# Designing a minibinder against a DUF4468 protein

The target is a DUF4468 domain-containing protein from Bacteroidota.

Target sequence: MKYLIVVLSLLIVRNSDAQAEDANFLLNKSEVVWQKVYDTKMTKQELITYFKASEKFWLVQVVADTIFTKLKPQKIDPVKTGVAGVPPIVNKTEYKGVVRIELKENKYRITLKNIVLIGDGEILKKGEEQTFEQNYLNKEQTEYRPFFLKRPKEIYNIHFNELFQIAVKAKEEW

Starting binder: SKKLTLSKEQKEKLMKEFEEAFDKKNAEKEPTRDEIMDFIFDFLDPFFEKYAKEKGVDLFSPQVNELEKEIFSDMLELALKKAKEQAQQ

Backbone model:
Amino acid sequence: MKYLIVVLSLLIVRNSDAQAEDANFLLNKSEVVWQKVYDTKMTKQELITYFKASEKFWLVQVVADTIFTKLKPQKIDPVKTGVAGVPPIVNKTEYKGVVRIELKENKYRITLKNIVLIGDGEILKKGEEQTFEQNYLNKEQTEYRPFFLKRPKEIYNIHFNELFQIAVKAKEEW
Amino acid sequence: SKKLTLSKEQKEKLMKEFEEAFDKKNAEKEPTRDEIMDFIFDFLDPFFEKYAKEKGVDLFSPQVNELEKEIFSDMLELALKKAKEQAQQ
């Protein structure tokens, strides 16, 4: 309970300026990382099978209880995010990245890192790659730019949450 | 439906280049498992992008993916063996 009191104290102190800070986004040695734990009823072997079969990933390598893989280029669907006014840099780029999936009993943790934006020709030249850090961190790479915190953070977080959620069978009828 | 392979000579050259790059990168500090995985991903990306372009095949096809996973596994085995030997010195 001591850590809960510390967390609440920090929230109280920053209540006027901060809301839902970092939404699963972390800075690890000046690198952007997105990380989230998911609950699941699947066993470790079922999770391995699921991720090996997923078309979103390639080069799936399993070492002990960790899956190391890469995310194929993805594009955010603005309709699915439910957020109005998607910034052009978010809407006019694809992205790719490196994914680590740590497996535990009834849980898996996604770590997405080395996120690279890929241009479609409008904001970035077609096929041009720029790092997430180049676009969303300050020059010193010590904190996220205000622009990122305003809208892009929420959009990416919604998209990543859905992207890495295991699809369950919704209905048994057809 | 076609299985893609590297010739024996191509694979030996690639593995030798990997080993040299790995040794140079890690001469002063033993890499972690995660660092080894990232190094292999980074090493193979340009090779397979070129390979797929030259063969006229999709980089993300199951055939290219299976070949790259095989090479990845061989490189991982080599890197882990070297890290173990370095730790024993």
């Amino acid at each position: 309970m001591k850590y809960l009191i510390v967390v609440l104290s920090l929230l109280i102190v920053r209540n006027s300026d901060a809301q839902a800070e970092d939404a699963n986004f972390l800075l690890n040695k000046s690198e952007v990382v997105w990380q989230k734990v998911y609950d699941t009823k699947m066993t470790k072997q079922e999770l391995i099978t699921y991720f090996k079969a997923s078309e979103k990933f390639w080069l799936v390598q399993v070492v002990a209880d960790t899956i190391f893989t890469k995310l194929k280029p993805q594009k955010i669907d603005p309709v699915k995010t439910g957020v109005a006014g998607v910034p052009p840099i978010v809407n006019k780029t694809e992205y790719k990245g490196v994914v680590r999936i740590e497996l535990k009993e009834n849980k898996y943790r996604i770590t997405l890192k080395n996120i690279v934006l890929i241009g479609d020709g409008e904001i970035l030249k077609k096929g041009e790659e720029q790092t997430f850090e180049q676009n969303y961190l300050n020059k010193e790479q010590t904190e996220y730019r205000p622009f990122f915190l305003k809208r892009p953070k929420e959009i990416y977080n919604i998209h990543f949450n859905e992207l890495f959620q295991i699809a369950v069978k919704a209905k048994e009828e057809w | 439906s076609k299985k893609l392979t590297l010739s024996k000579e191509q694979k030996e050259k690639l593995m030798k280049e990997f080993e040299e790059a790995f040794d140079k990168k890690n001469a002063e500090k033993e890499p972690t498992r995660d660092e080894i995985m990232d190094f292999i991903f980074d090493f193979l990306d340009p090779f397979f992008e070129k390979y797929a372009k030259e063969k006229g095949v999709d980089l993300f096809s199951p055939q290219v993916n299976e070949l790259e996973k095989e090479i990845f596994s061989d490189m991982l085995e080599l890197a882990l063996k070297k890290a173990k030997e370095q730790a024993q010195q």

All structures and outcomes described here come from computation, not from laboratory measurement.

## Design 1

Q: What happens with K69Y, lysine to tyrosine in the binder's third helix?

A: The design ranks far lower than the start. K69 rests against target L59, but with tyrosine the complex cannot be modelled reliably. The rigid ring may fit poorly where a flexible chain did.

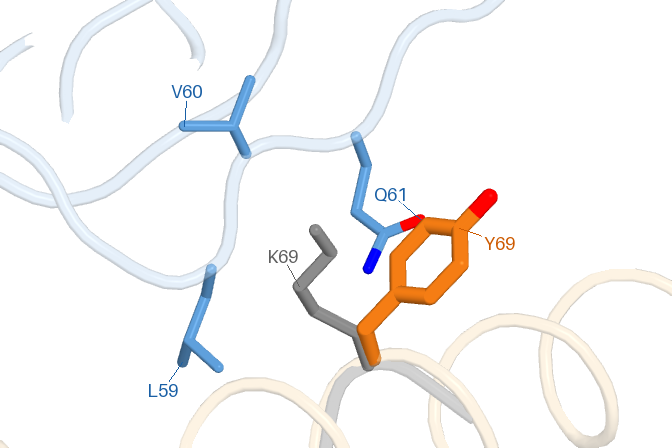
K69Y overlaid on the earlier pose, with the old side chain gray, the new one orange, and target L59, V60 and Q61 blue. Here and below, any dashes link polar atoms that lie close in one sampled model; a bond that most other predictions lack is treated as absent in the text.

## Design 2

Q: How does the start fare with R33Q in helix 2, plus N65M and E68W in helix 3?

A: It ranks lower. Q33 still meets target F68, and W68 still meets target L59. M65 lies against target W58 and L59, but gives up asparagine's hydrogen bond to the L59 backbone. No single replacement can be blamed.

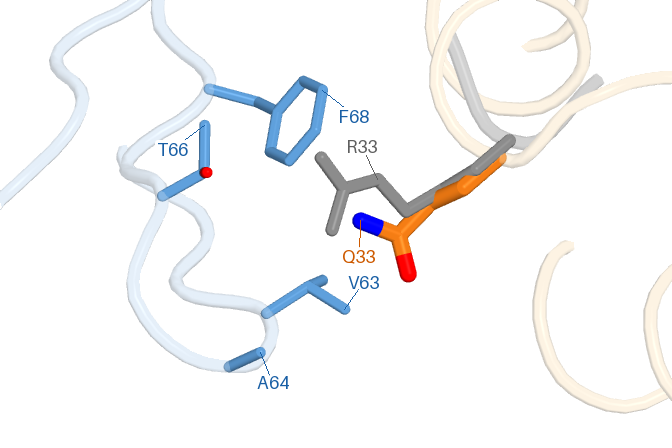
R33Q with target V63, A64, T66 and F68.

## Design 3

Q: What does E68Y, glutamate to tyrosine in helix 3, do alone?

A: This design ranks higher and becomes the best design so far. Glutamate touches only target L59, whereas tyrosine also reaches W58, and binder K69 gains contact with target Q61. An aromatic ring probably suits the nonpolar W58 and L59 better than a charge does.

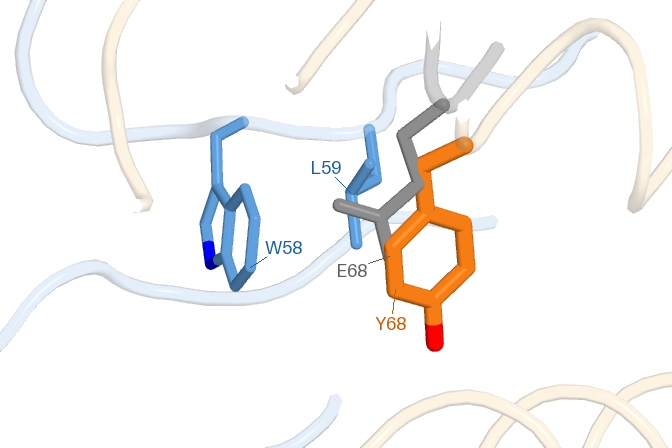
E68Y beside target W58 and L59.

## Design 4

Q: With Y68 in place, what comes of R33L in helix 2?

A: The result ranks higher, so L33 is kept. Arginine hydrogen-bonds to target T66 and leans on F68. Leucine drops that bond but contacts both V63 and F68, suggesting that this patch of the target's strands welcomes a hydrophobic partner.

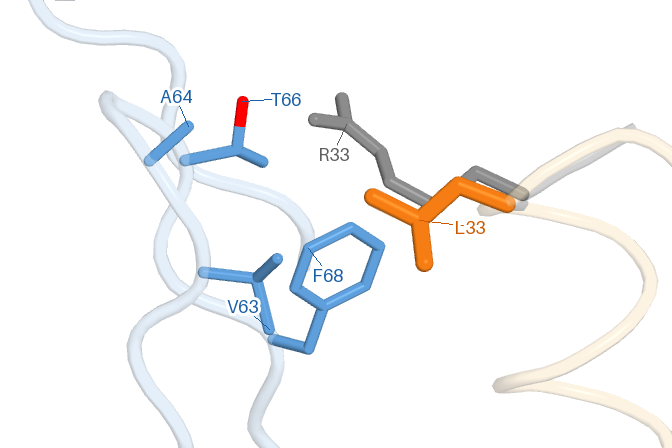
R33L among target V63, A64, T66 and F68.

## Design 5

Q: How does N65L in helix 3 compare with the best design so far?

A: It ranks far lower. Leucine contacts target W58 and L59, but its side chain cannot hydrogen-bond to the L59 backbone as asparagine's does. Covering a backbone polar group without a partner may be costly. Binder D38 also loses its salt bridge to target R100.

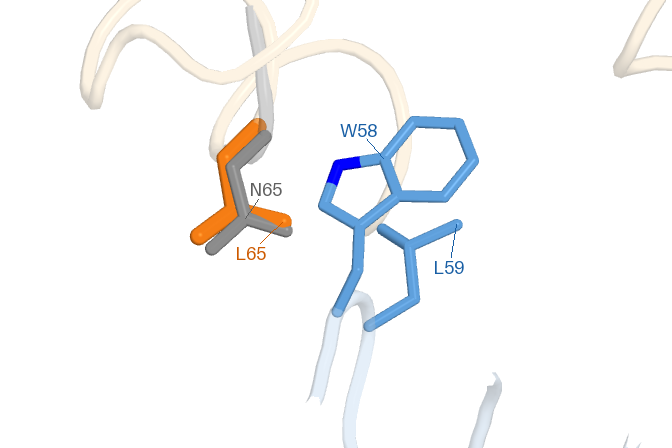
N65L near target W58 and L59, with the old binder overlaid on the new pose.

## Design 6

Q: What about D42V, aspartate to valine in helix 2?

A: The design ranks lower. D42 has no lasting partner on the target, and valine only grazes target N114. The bridge from binder D38 to target R100 disappears, but the contacts at position 42 itself do not explain the drop.

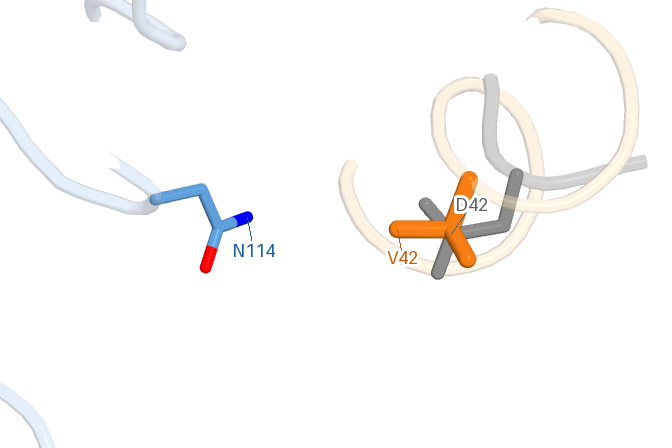
D42V next to target N114.

## Design 7

Q: What is the effect of F60G, in the loop between helices 2 and 3?

A: Glycine ranks far lower. The phenylalanine ring sits against target W58, K72 and P73, while glycine, having no side chain, merely brushes W58. Losing that broad nonpolar contact is the likely cause, and a looser loop may add to it.

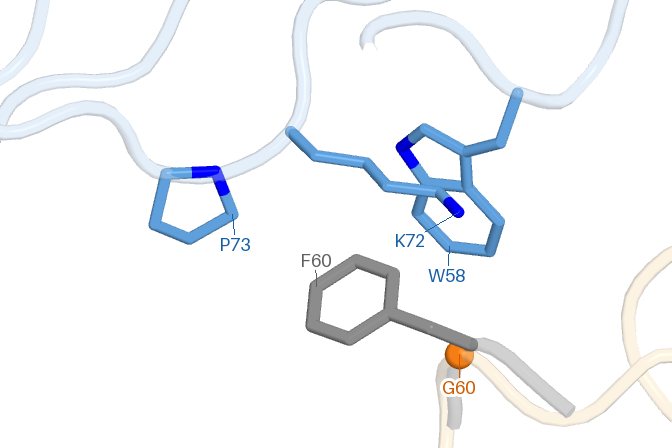
F60G with target W58, K72 and P73.

## Design 8

Q: And if the same position takes tryptophan, as F60W?

A: This ranks lower than the best design so far, and F60 stays. Tryptophan keeps target W58, K72 and P73 and adds K96, but neighboring binder L59 loses contact with target W58. The larger ring may disturb the loop's fit despite reaching more of the target.

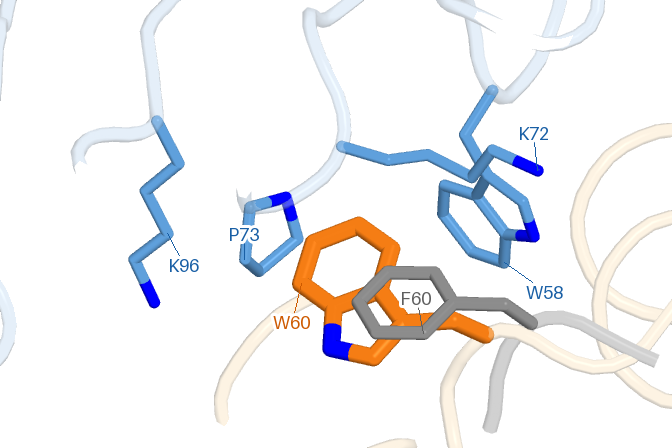
F60W with target W58, K72, P73 and K96.

## Design 9

Q: Where does F41D, phenylalanine to aspartate in helix 2, place the design?

A: It ranks far lower. F41 lies against target L59 and K70. Aspartate forms a salt bridge with K70 but leaves L59, and binder L33 slips off target V63. The new charge pair apparently cannot make up for the ring's hydrophobic surface.

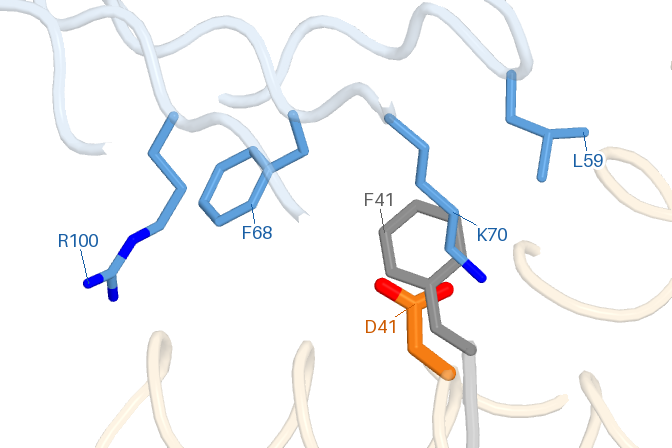
F41D amid target L59, F68, K70 and R100.

## Design 10

Q: What follows from L59P in the binder's loop?

A: Proline ranks lower. Binder L59 nestles against target W58, which proline hardly reaches, and binder F60 loses target K72. Proline's short ring and restricted backbone may shift the loop.

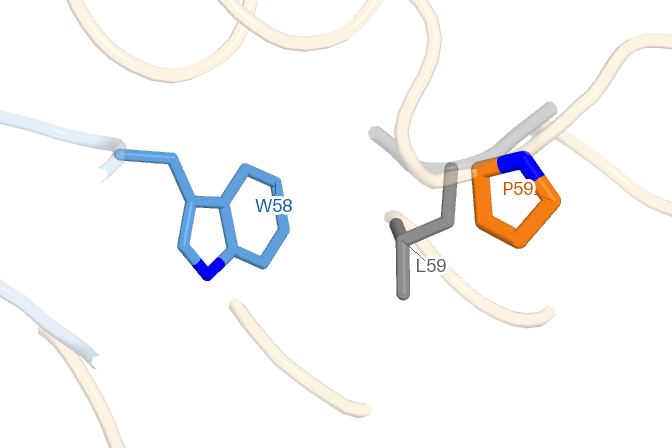
Binder L59P beside target W58.

## Design 11

Q: How do L33F, D38S and D45G, all in helix 2, work together?

A: The combination ranks far lower. Beforehand, L33 contacts target V63 and F68, D38 pairs with target R100 and K113, and D45 pairs with target K70. Afterward, the binder's placement is too uncertain to read contacts from. Added bulk, lost charges and a helix-weakening glycine could each contribute.

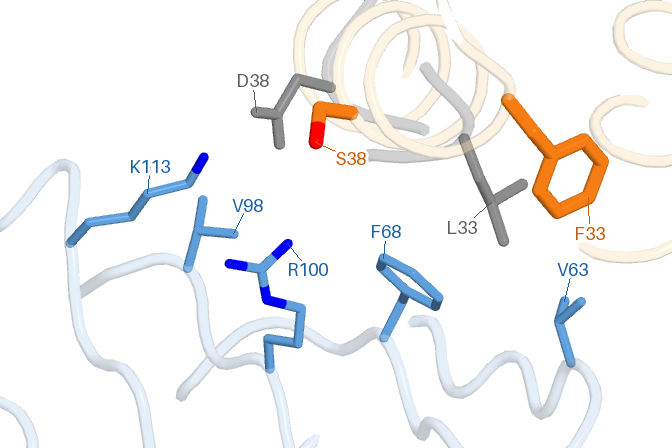
D38S and L33F with target V63, F68, V98, R100 and K113.

## Design 12

Q: What happens when F41Q and E49Q in helix 2 join F60I in the loop?

A: Together they rank far lower. Q41 keeps target K70 but loses target L59, and I60 keeps target W58 and K72 but loses P73. Q49 gives up a faint contact with target K96. Removing both rings plausibly matters, though the effects cannot be separated.

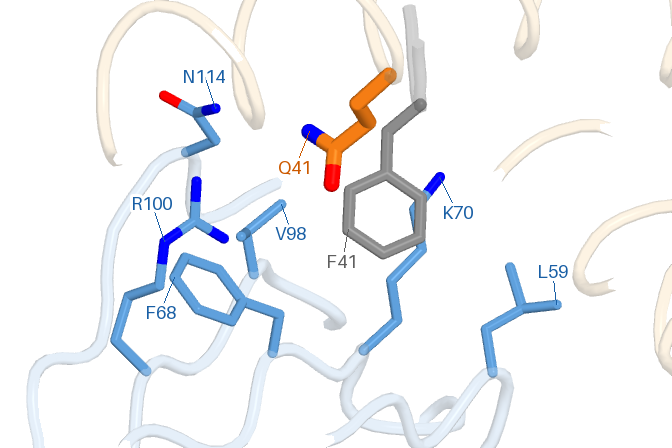
F41Q with target L59, F68, K70, V98, R100 and N114.

## Design 13

Q: How does L33M, leucine to methionine in helix 2, fare?

A: The ranking is essentially unchanged, and L33 stays. Methionine holds on to target F68 but not V63, while binder F41 picks up target V98. Either hydrophobic chain seems adequate beside F68.

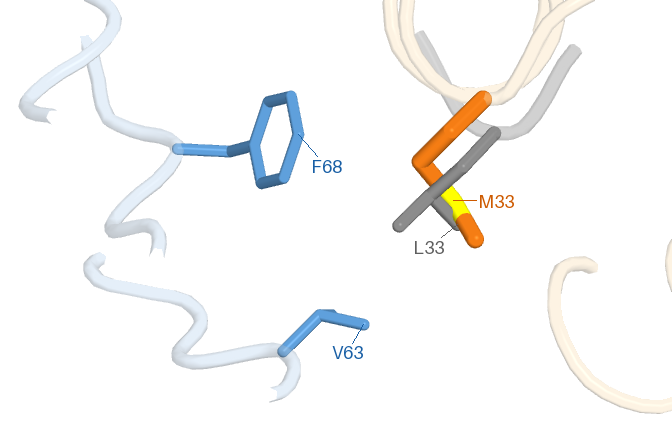
L33M near target V63 and F68.

## Design 14

Q: What results from Q10E in helix 1, D38T in helix 2 and K69S in helix 3?

A: The design ranks higher, and all three replacements carry forward. Position 10 has no stable target contact either way. T38 trades salt bridges with target R100 and K113 for a light touch on K113. S69 skims target L59 and Q61, where lysine rested on L59, and binder F41 gains target T69. These mostly lighter contacts do not explain the gain, and no one replacement can take the credit.

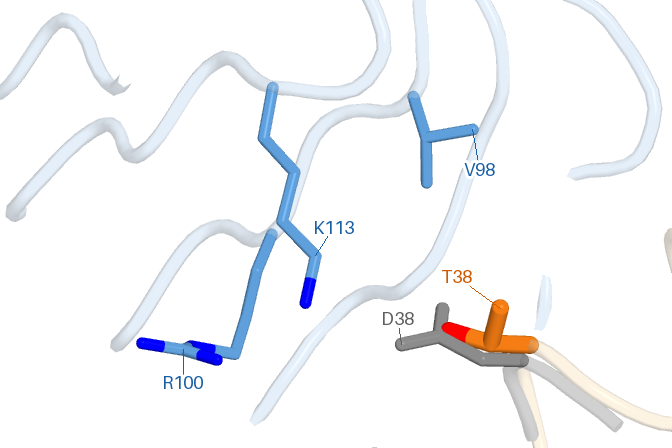
D38T with target V98, R100 and K113.

## Design 15

Q: On this background, what do K29S, in the loop before helix 2, and D42V do?

A: The pair ranks higher, giving a new best design so far. Neither position steadily touches the target, before or after. Elsewhere, binder E35 forms a salt bridge with target K29, binder E49 forms one with target K96, and binder T38 settles against target K113, while binder N65 loses its backbone hydrogen bond.

Removing a positive charge may help near the target's lysines. D42V alone ranks lower in design 6, but the background differs, so K29S is not isolated as the cause.

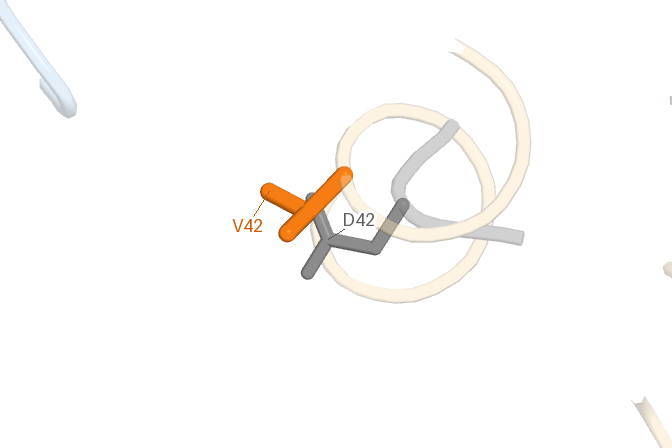
D42V, with no target residue near enough to draw.

## Design 16

Q: With S29 and V42 retained, what about D34M in helix 2 together with N65L?

A: This design ranks lower. M34 lies along target F68, R100 and K113, but lacks aspartate's salt bridges to the latter two. L65 touches target L59, as asparagine does, while binder T38 loses target K113 and binder F60 loses target P73. Either replacement could be responsible, and N65L alone already fares poorly in design 5.

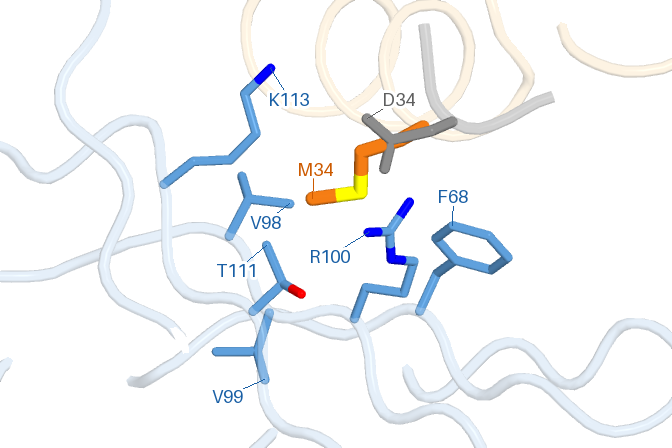
D34M with target F68, V98, R100 and K113.

## Design 17

Q: What is the effect of M37E, methionine to glutamate in helix 2?

A: Glutamate ranks far lower. M37 spans target Q61 and F68, whereas E37 keeps only F68. Binder N65 regains its hydrogen bond to the backbone of target L59, but the cost of a charge pressed against a nonpolar ring probably outweighs it.

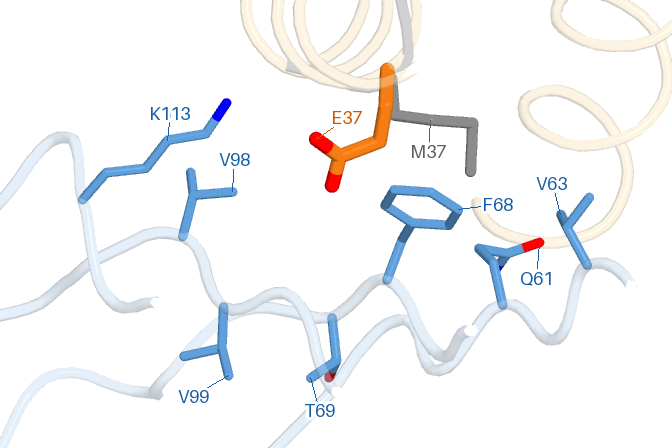
M37E with nearby target residues, including Q61, V63 and F68.

## The best design and what the target wants

Design 15 is the best overall and ranks far higher than the start, with a confidently predicted interface. It carries Q10E, K29S, R33L, D38T, D42V, E68Y and K69S.

Final binder: SKKLTLSKEEKEKLMKEFEEAFDKKNAESEPTLDEIMTFIFVFLDPFFEKYAKEKGVDLFSPQVNELYSEIFSDMLELALKKAKEQAQQ

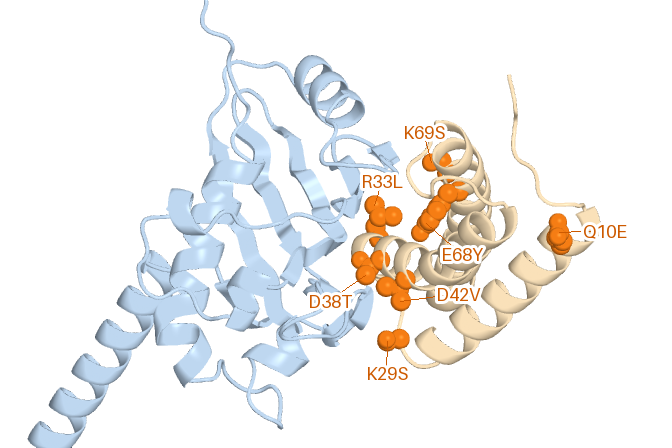
The final complex, with the target pale blue, the binder pale orange and side chains that differ from the start as orange spheres.

The predictions favor a hydrophobic face on helix 2: leucine or methionine at 33 beside target F68, methionine at 37 across target Q61 and F68, and phenylalanine at 41 among target L59, F68, T69, K70 and V98. Around target W58, they favor binder L59, F60 and Y68, with F60 also covering target K72 and P73.

Polar contacts border these patches. Binder D34 pairs with target R100 and K113, and binder E35, D45 and E49 pair with target K29, K70 and K96, respectively, though none of these acids is tested alone. Small polar side chains serve at binder 38 and 69, hydrogen-bonding to target K113 and Q61. Asparagine is favored at binder 65, even though its hydrogen bond comes and goes.

In the binder, the predictions argue against acids at 37 or 41, proline at 59, glycine or tryptophan at 60, leucine at 65 and tyrosine at 69.